# Mutating a minibinder against an Acholeplasma acetyltransferase

The target is a GNAT-family acetyltransferase from Acholeplasma.

Target sequence: MIFDKAFHELSHIELLEIMKLRQEVFMIEQQIYEVDIDSYDSVCRHLFIKRNGHIVSYARLILKDDEYHIGRIVTDKAFRKQGFSTSIIEYLKHKHESLKLSAQLQAVEFYKKLDFKPIGKKYKEAGIYHQKMVYINPNL

Starting binder sequence: MSRFAFLLLLASGSGSSGSSSGNYTEAEIDAAAAFLVENFERLARERLADPEDRRRLARAYRRRLRRFLRLILARR

All structures and binding effects described here are computed, and none has been measured experimentally.

## N23H, N39Y, L43F and L57M

This variant is predicted to bind less strongly than the starting binder, which serves as the baseline. In the baseline, Asn39 hydrogen-bonds to target Gln23, while Leu43 and Leu57 rest against target Ile28 and Tyr33. Binder Asn23 makes no lasting contact. Aromatic rings at 39 and 43 may crowd the interface, but the variant cannot be placed reliably on the target.

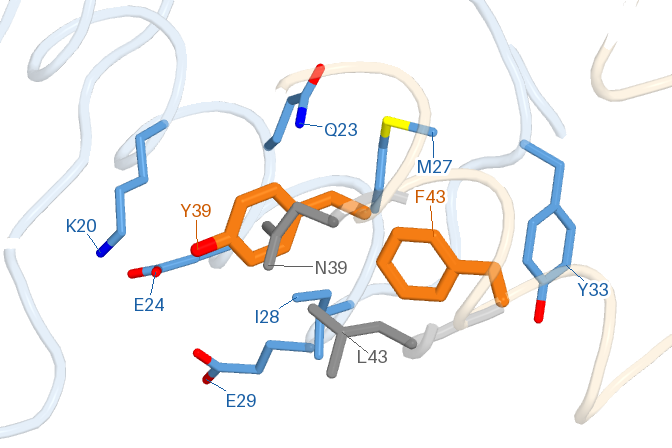
N39Y and L43F near target Gln23 and Ile28, with old side chains gray, new ones orange and target residues blue. Each close-up shows one of several predicted models, with close polar atoms joined by dashes; the description keeps to bonds found in a majority of the models.

## G15D, G18S and R64I

For this design, predicted binding deteriorates. Both glycines lie in a binder loop without lasting target contacts, and Arg64, in helix 3, only grazes target Val35. These sparse contacts do not explain why the modelled binding mode becomes uncertain.

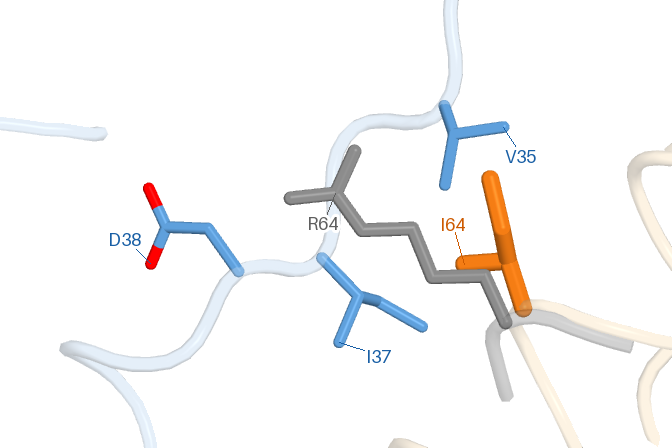
R64I overlaid on the baseline pose, beside target Val35, Ile37 and Asp38.

## F35E, L36F and R64I

Predicted affinity is compromised. In helix 2, Phe35 lies against target Lys20, and Leu36 meets target Met19, Lys20 and Gln23. Glutamate could pair with the lysine, but it gives up a broad nonpolar face. No dependable placement emerges, and the recurring R64I is again a suspect.

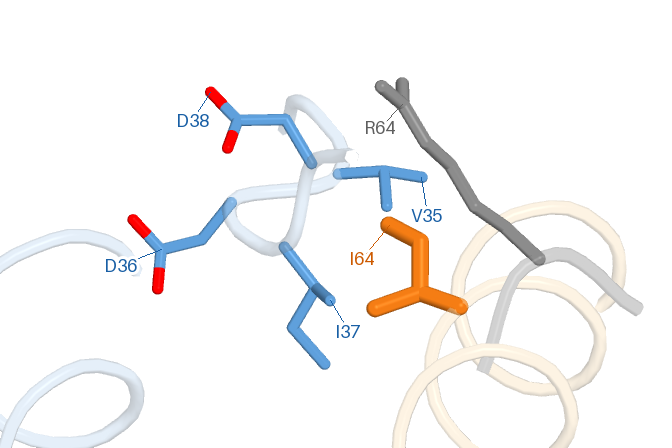
R64I overlaid on the baseline pose, near target Val35 through Asp38.

## S20P, F35W, L43V and Y61E

These mutations are expected to weaken binding. Valine shortens the side chain facing target Ile28, and glutamate puts a charge where Tyr61 covers target Val35. Either could cost hydrophobic contact. Trp35 enlarges the ring at target Lys20, and Pro20 stiffens a loop that skims target His8. With the pose unresolved, their effects cannot be separated.

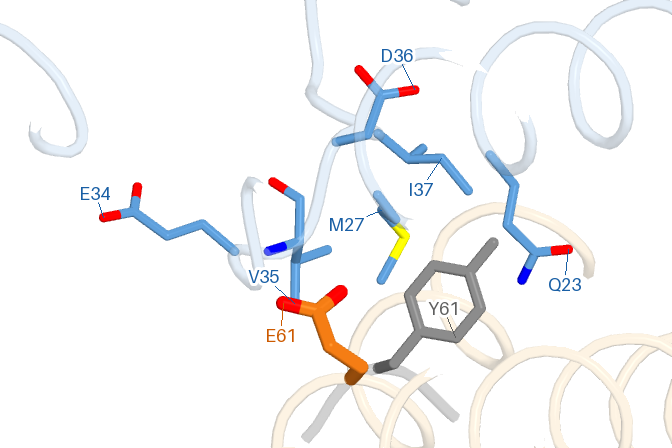
Y61E overlaid on the baseline pose, near target Gln23, Met27, Val35 and Ile37.

## S20M, E28K, R47F and F68Y

Carrying these mutations, the binder is modelled as weaker than the baseline. Ser20 and Glu28 only brush target His8 and His12. The larger stakes appear to be Arg47, which hydrogen-bonds to the backbone of target Ile28, and Phe68, which leans on target Ile37 and Asp38. Phe47 cannot make that bond, and Tyr68 adds a hydroxyl to accommodate. The modelled complex is uncertain.

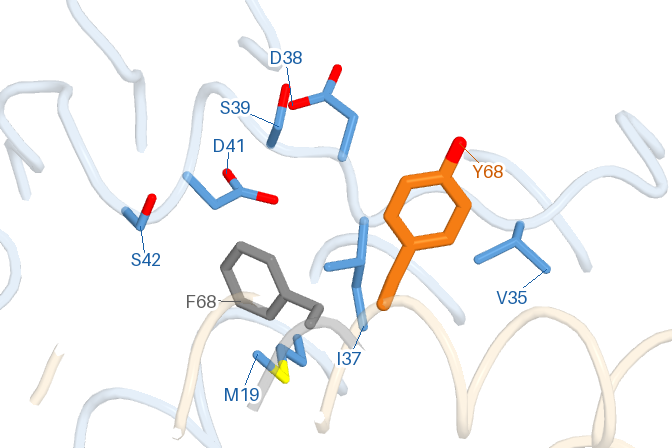
F68Y among target Ile37, Asp38, Asp41 and Ser42.

## E28Q

All told, the E28Q variant is predicted to bind about as well as the baseline. Glu28 in helix 2 has only a marginal contact with target His12, and glutamine keeps no stable one. The charge seems to contribute little here. The mutation is not kept.

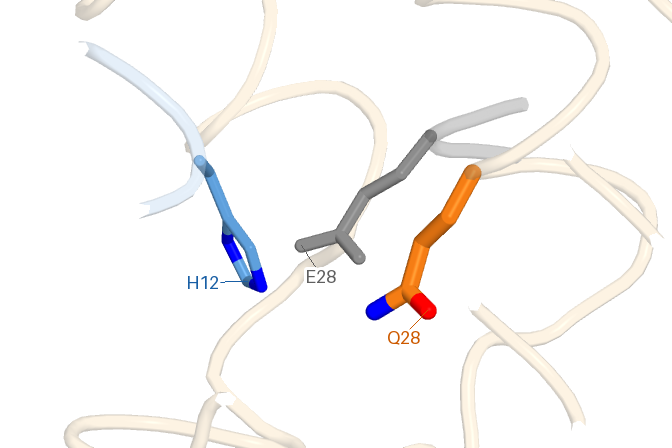
E28Q beside target His12.

## L8I, L36I and L69V

This variant is expected to bind less strongly. Leu36 lies along target Met19, Lys20 and Gln23, Leu69 just reaches target Met19, and Leu8 has no lasting partner. Each replacement branches at the beta carbon, which generally suits helices less well than leucine does. That may explain why no convincing pose appears.

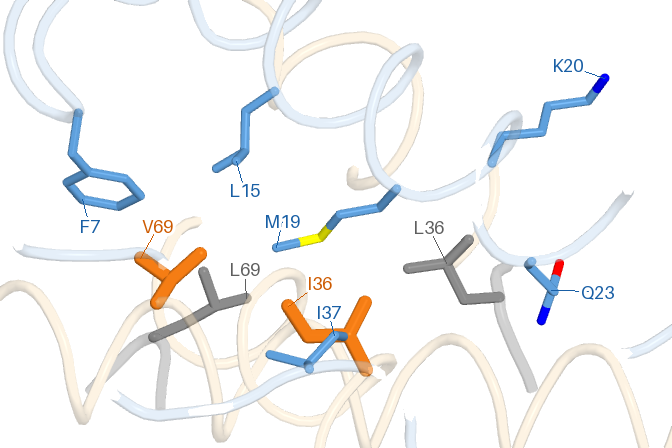
L36I and L69V overlaid on the baseline pose, near target Met19, Lys20 and Gln23.

## L8M, N39D, R47L and R75Y

Here computed binding deteriorates, and the binder's placement becomes doubtful. Leu8 and Arg75 have no stable target contacts to lose. Leu47, however, cannot donate arginine's hydrogen bond to the backbone of target Ile28. Asp39 replaces the partner of target Gln23 with an acid, which nearby target Glu24 may repel.

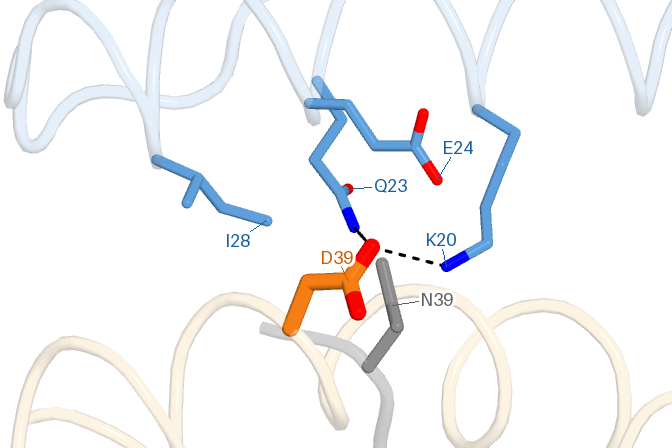
N39D near target Lys20, Gln23 and Glu24.

## R47F

Predicted affinity falls with R47F alone. Arg47 both lies against target Ile28 and hydrogen-bonds to its backbone. Phenylalanine offers nonpolar surface but no side-chain donor, and the variant has no well-defined pose. The position appears to need arginine's combination of reach and polarity.

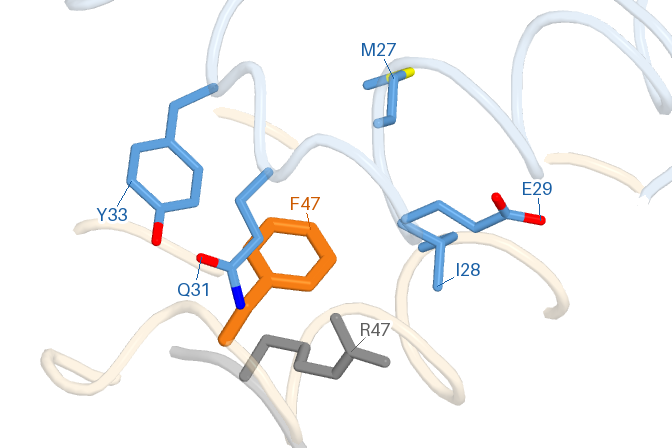
R47F near target Ile28, Gln31 and Tyr33.

## S20A, G22K, L65M and I72A

This set is expected to weaken binding. Ser20 and Leu65 lightly touch target His8 and Ile37, and Gly22 has no lasting contact. Ile72 in helix 3 sits against target Phe7 and Ser42, where alanine would leave a gap. This is a plausible cause, though the pose is too uncertain to confirm it.

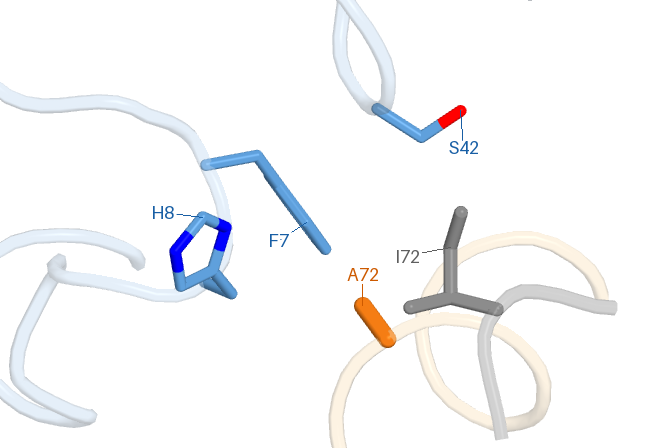
I72A beside target Phe7, His8 and Ser42.

## Y24F, F40G, A44P and R47Q

With these mutations, the binder is predicted to be weaker than the baseline. Phe24 keeps the ring that meets target His12, but Gly40 removes the one against target Met27. Pro44 may kink helix 2 near target Ile28, and Gln47 may be too short for arginine's hydrogen bond. The binder finds no reliable placement.

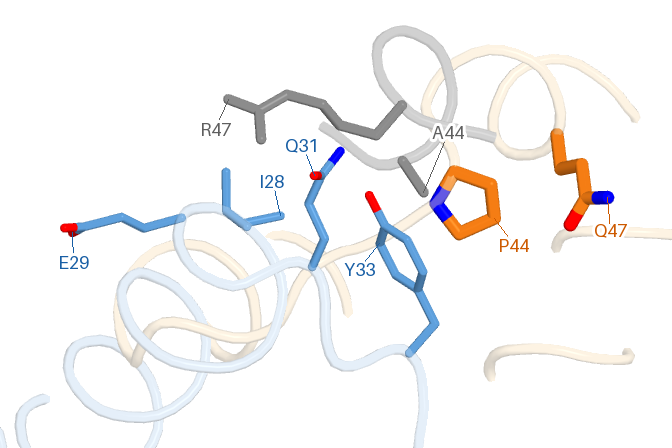
R47Q and A44P overlaid on the baseline pose, near target Ile28 and Tyr33.

## L36F

On balance, the L36F variant is predicted to bind much like the baseline. Phe36 keeps contact with target Met19 and Lys20 and the backbone hydrogen bond to target Gln23, trading packing on that glutamine for target Leu16. The binder shifts, bringing Phe4 to target Lys20 and Ala11 to target His12 and Ile13. The added contacts bring no clear benefit, and Leu36 stays.

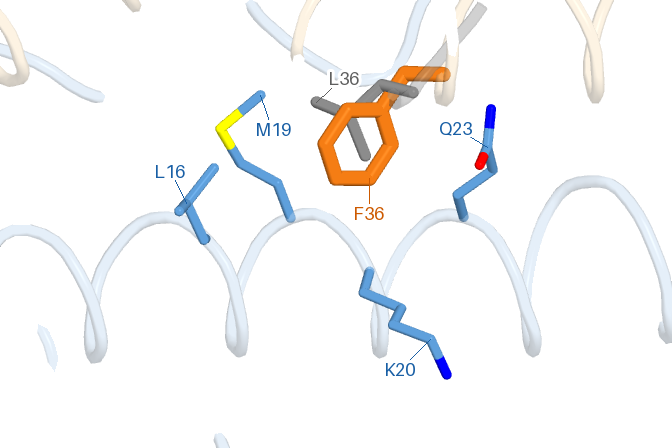
L36F among target Leu16, Met19, Lys20 and Gln23.

## F6L, F35W and N39R

This variant is predicted to bind more strongly, and it becomes the baseline. Arg39 exchanges asparagine's hydrogen bond to target Gln23 for a salt bridge with target Glu24, despite the like charge of target Lys20 nearby. Trp35 maintains the aromatic contact with that lysine, and position 6 still has no lasting partner.

The binder also shifts. Phe4 reaches target Lys20, Ile29 meets target His12, Tyr24 moves from that histidine to target Ile13, and Leu36 leaves target Met19. The salt bridge is an attractive explanation, but no mutation is tested alone.

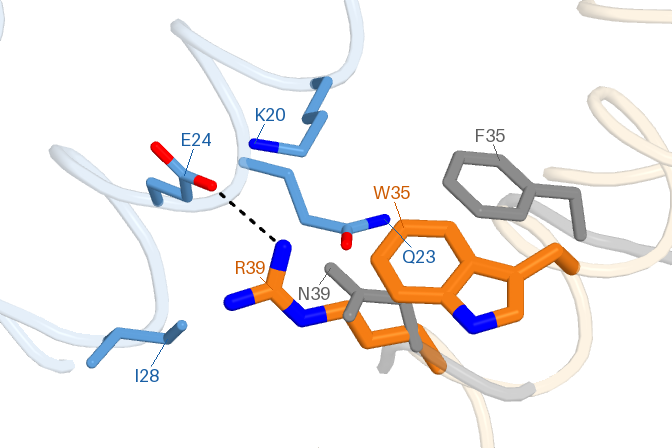
N39R and F35W near target Lys20, Gln23 and Glu24.

## F40I, R64L, L69M and L71V

For this design, modelled binding deteriorates sharply. In the new baseline, Phe40 covers target Met27, and Arg64 lies across target Val35 and Ile37 while hydrogen-bonding to the latter's backbone. Leu69 fits against target His12, Leu15 and Leu16, and Leu71 against target Phe7. Leu64 cannot make arginine's bond, and the other replacements reshape established packing. Together they leave no credible pose.

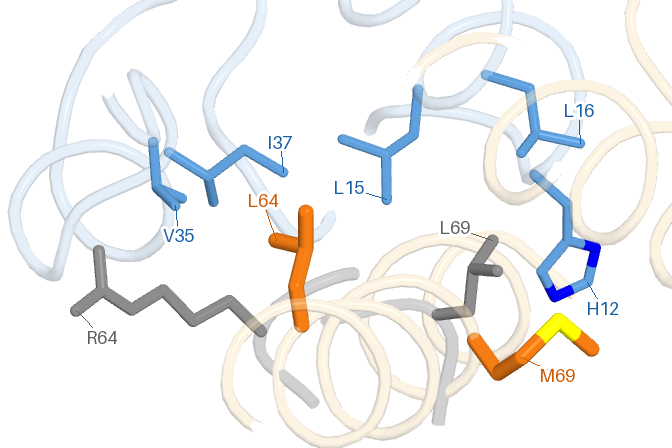
R64L and L69M overlaid on the baseline pose, near target His12, Leu15, Leu16, Val35 and Ile37.

## A32P

Predicted affinity improves greatly, and A32P is carried forward. Ala32 in helix 2 only grazes target Leu16, whereas the proline ring settles against it. Elsewhere, Leu8 joins target Leu16, the Ala11 backbone hydrogen-bonds to target His12, and Ser12 takes over from Tyr24 at target Ile13. Proline often disrupts helices, but here it seems to fill a nonpolar space and may help seat helix 1.

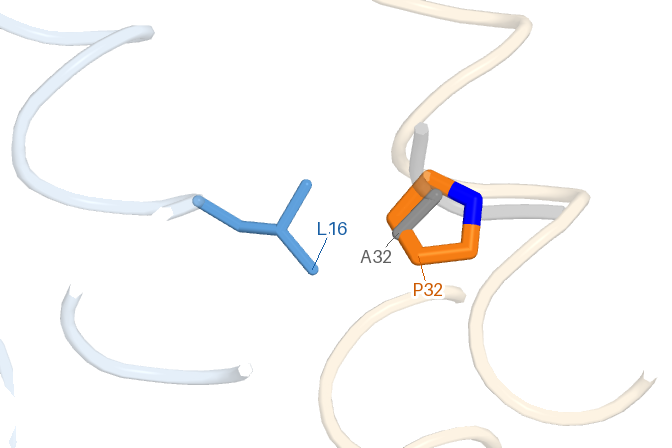
A32P beside target Leu16.

## G22F, V37T, L57R and L71E

These mutations are expected to improve binding, and all enter the baseline. Arg57 in helix 3 retains leucine's contact with target Val35, adding a salt bridge to target Glu34 and a hydrogen bond to the backbone of target Tyr33. Its nonpolar stem and charged tip suit this mixed loop, although its share of the gain is not isolated.

Glu71 still touches target Phe7, and binder positions 22 and 37 remain without stable contacts. Arg47 switches its hydrogen bond from target Tyr33 to Gln31, while Leu65 loses target Met19.

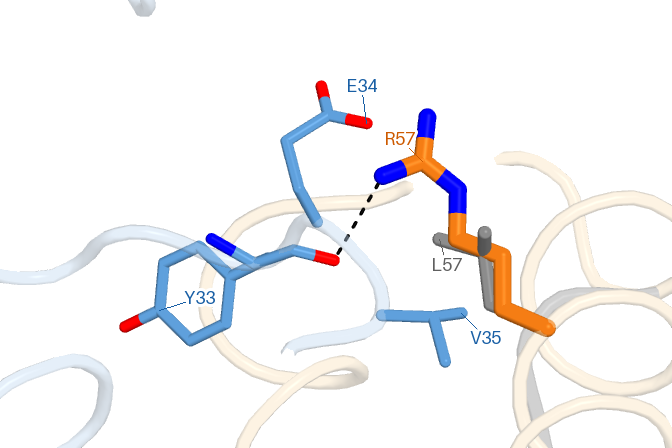
L57R beside target Tyr33, Glu34 and Val35.

## L48I

Carrying L48I, the binder is predicted to be far weaker than the baseline, so Leu48 stays. Both isomers contact target Tyr33 from the loop after helix 2. Arg75 gains a hydrogen bond to the backbone of target Leu10, but Ser12 loses target Ile13 and Arg57 loses target Val35. Beta branching may disturb the loop, though these modest changes do not fully explain so large an effect.

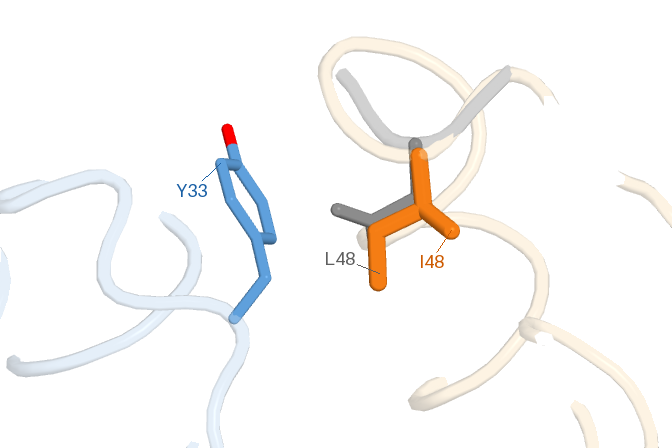
L48I beside target Tyr33.

## What the target wants from a binder

The best design carries F6L, G22F, A32P, F35W, V37T, N39R, L57R and L71E. It is predicted to bind far better than the starting binder, with a confidently modelled interface.

Final binder sequence: MSRFALLLLLASGSGSSGSSSFNYTEAEIDAPAAWLTERFERLARERLADPEDRRRRARAYRRRLRRFLREILARR

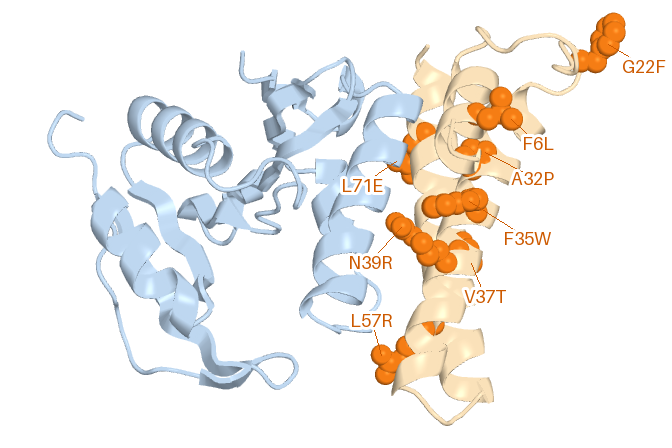
The final complex, with the target pale blue, the binder pale orange and mutated side chains as orange spheres.

The predictions favor nonpolar cover along the target's helical face. Binder Pro32, the clearest single gain, meets target Leu16 alongside Phe4 and Leu8. Trp35 and Leu36 lie against target Lys20, while Phe40 and Leu43 cover target Met27. From helix 3, Tyr61 covers target Val35 and Ile37, and Phe68, Leu69 and Ile72 fill the surface around target Phe7 and Leu15.

At the polar sites, the predictions favor arginine. In the final model, Arg39 pairs with target Glu24 and hydrogen-bonds to target Gln23. Arg47 bonds to target Gln31, Arg57 to target Glu34, and Arg64 to the backbone of target Ile37.

The clearest mutations to avoid are R47F and L48I, each predicted to weaken binding on its own. Shrinking the hydrophobic side chains at 40, 43 or 72, or replacing Arg64 with a nonpolar residue, also looks unfavorable, though that evidence comes only from combined mutations.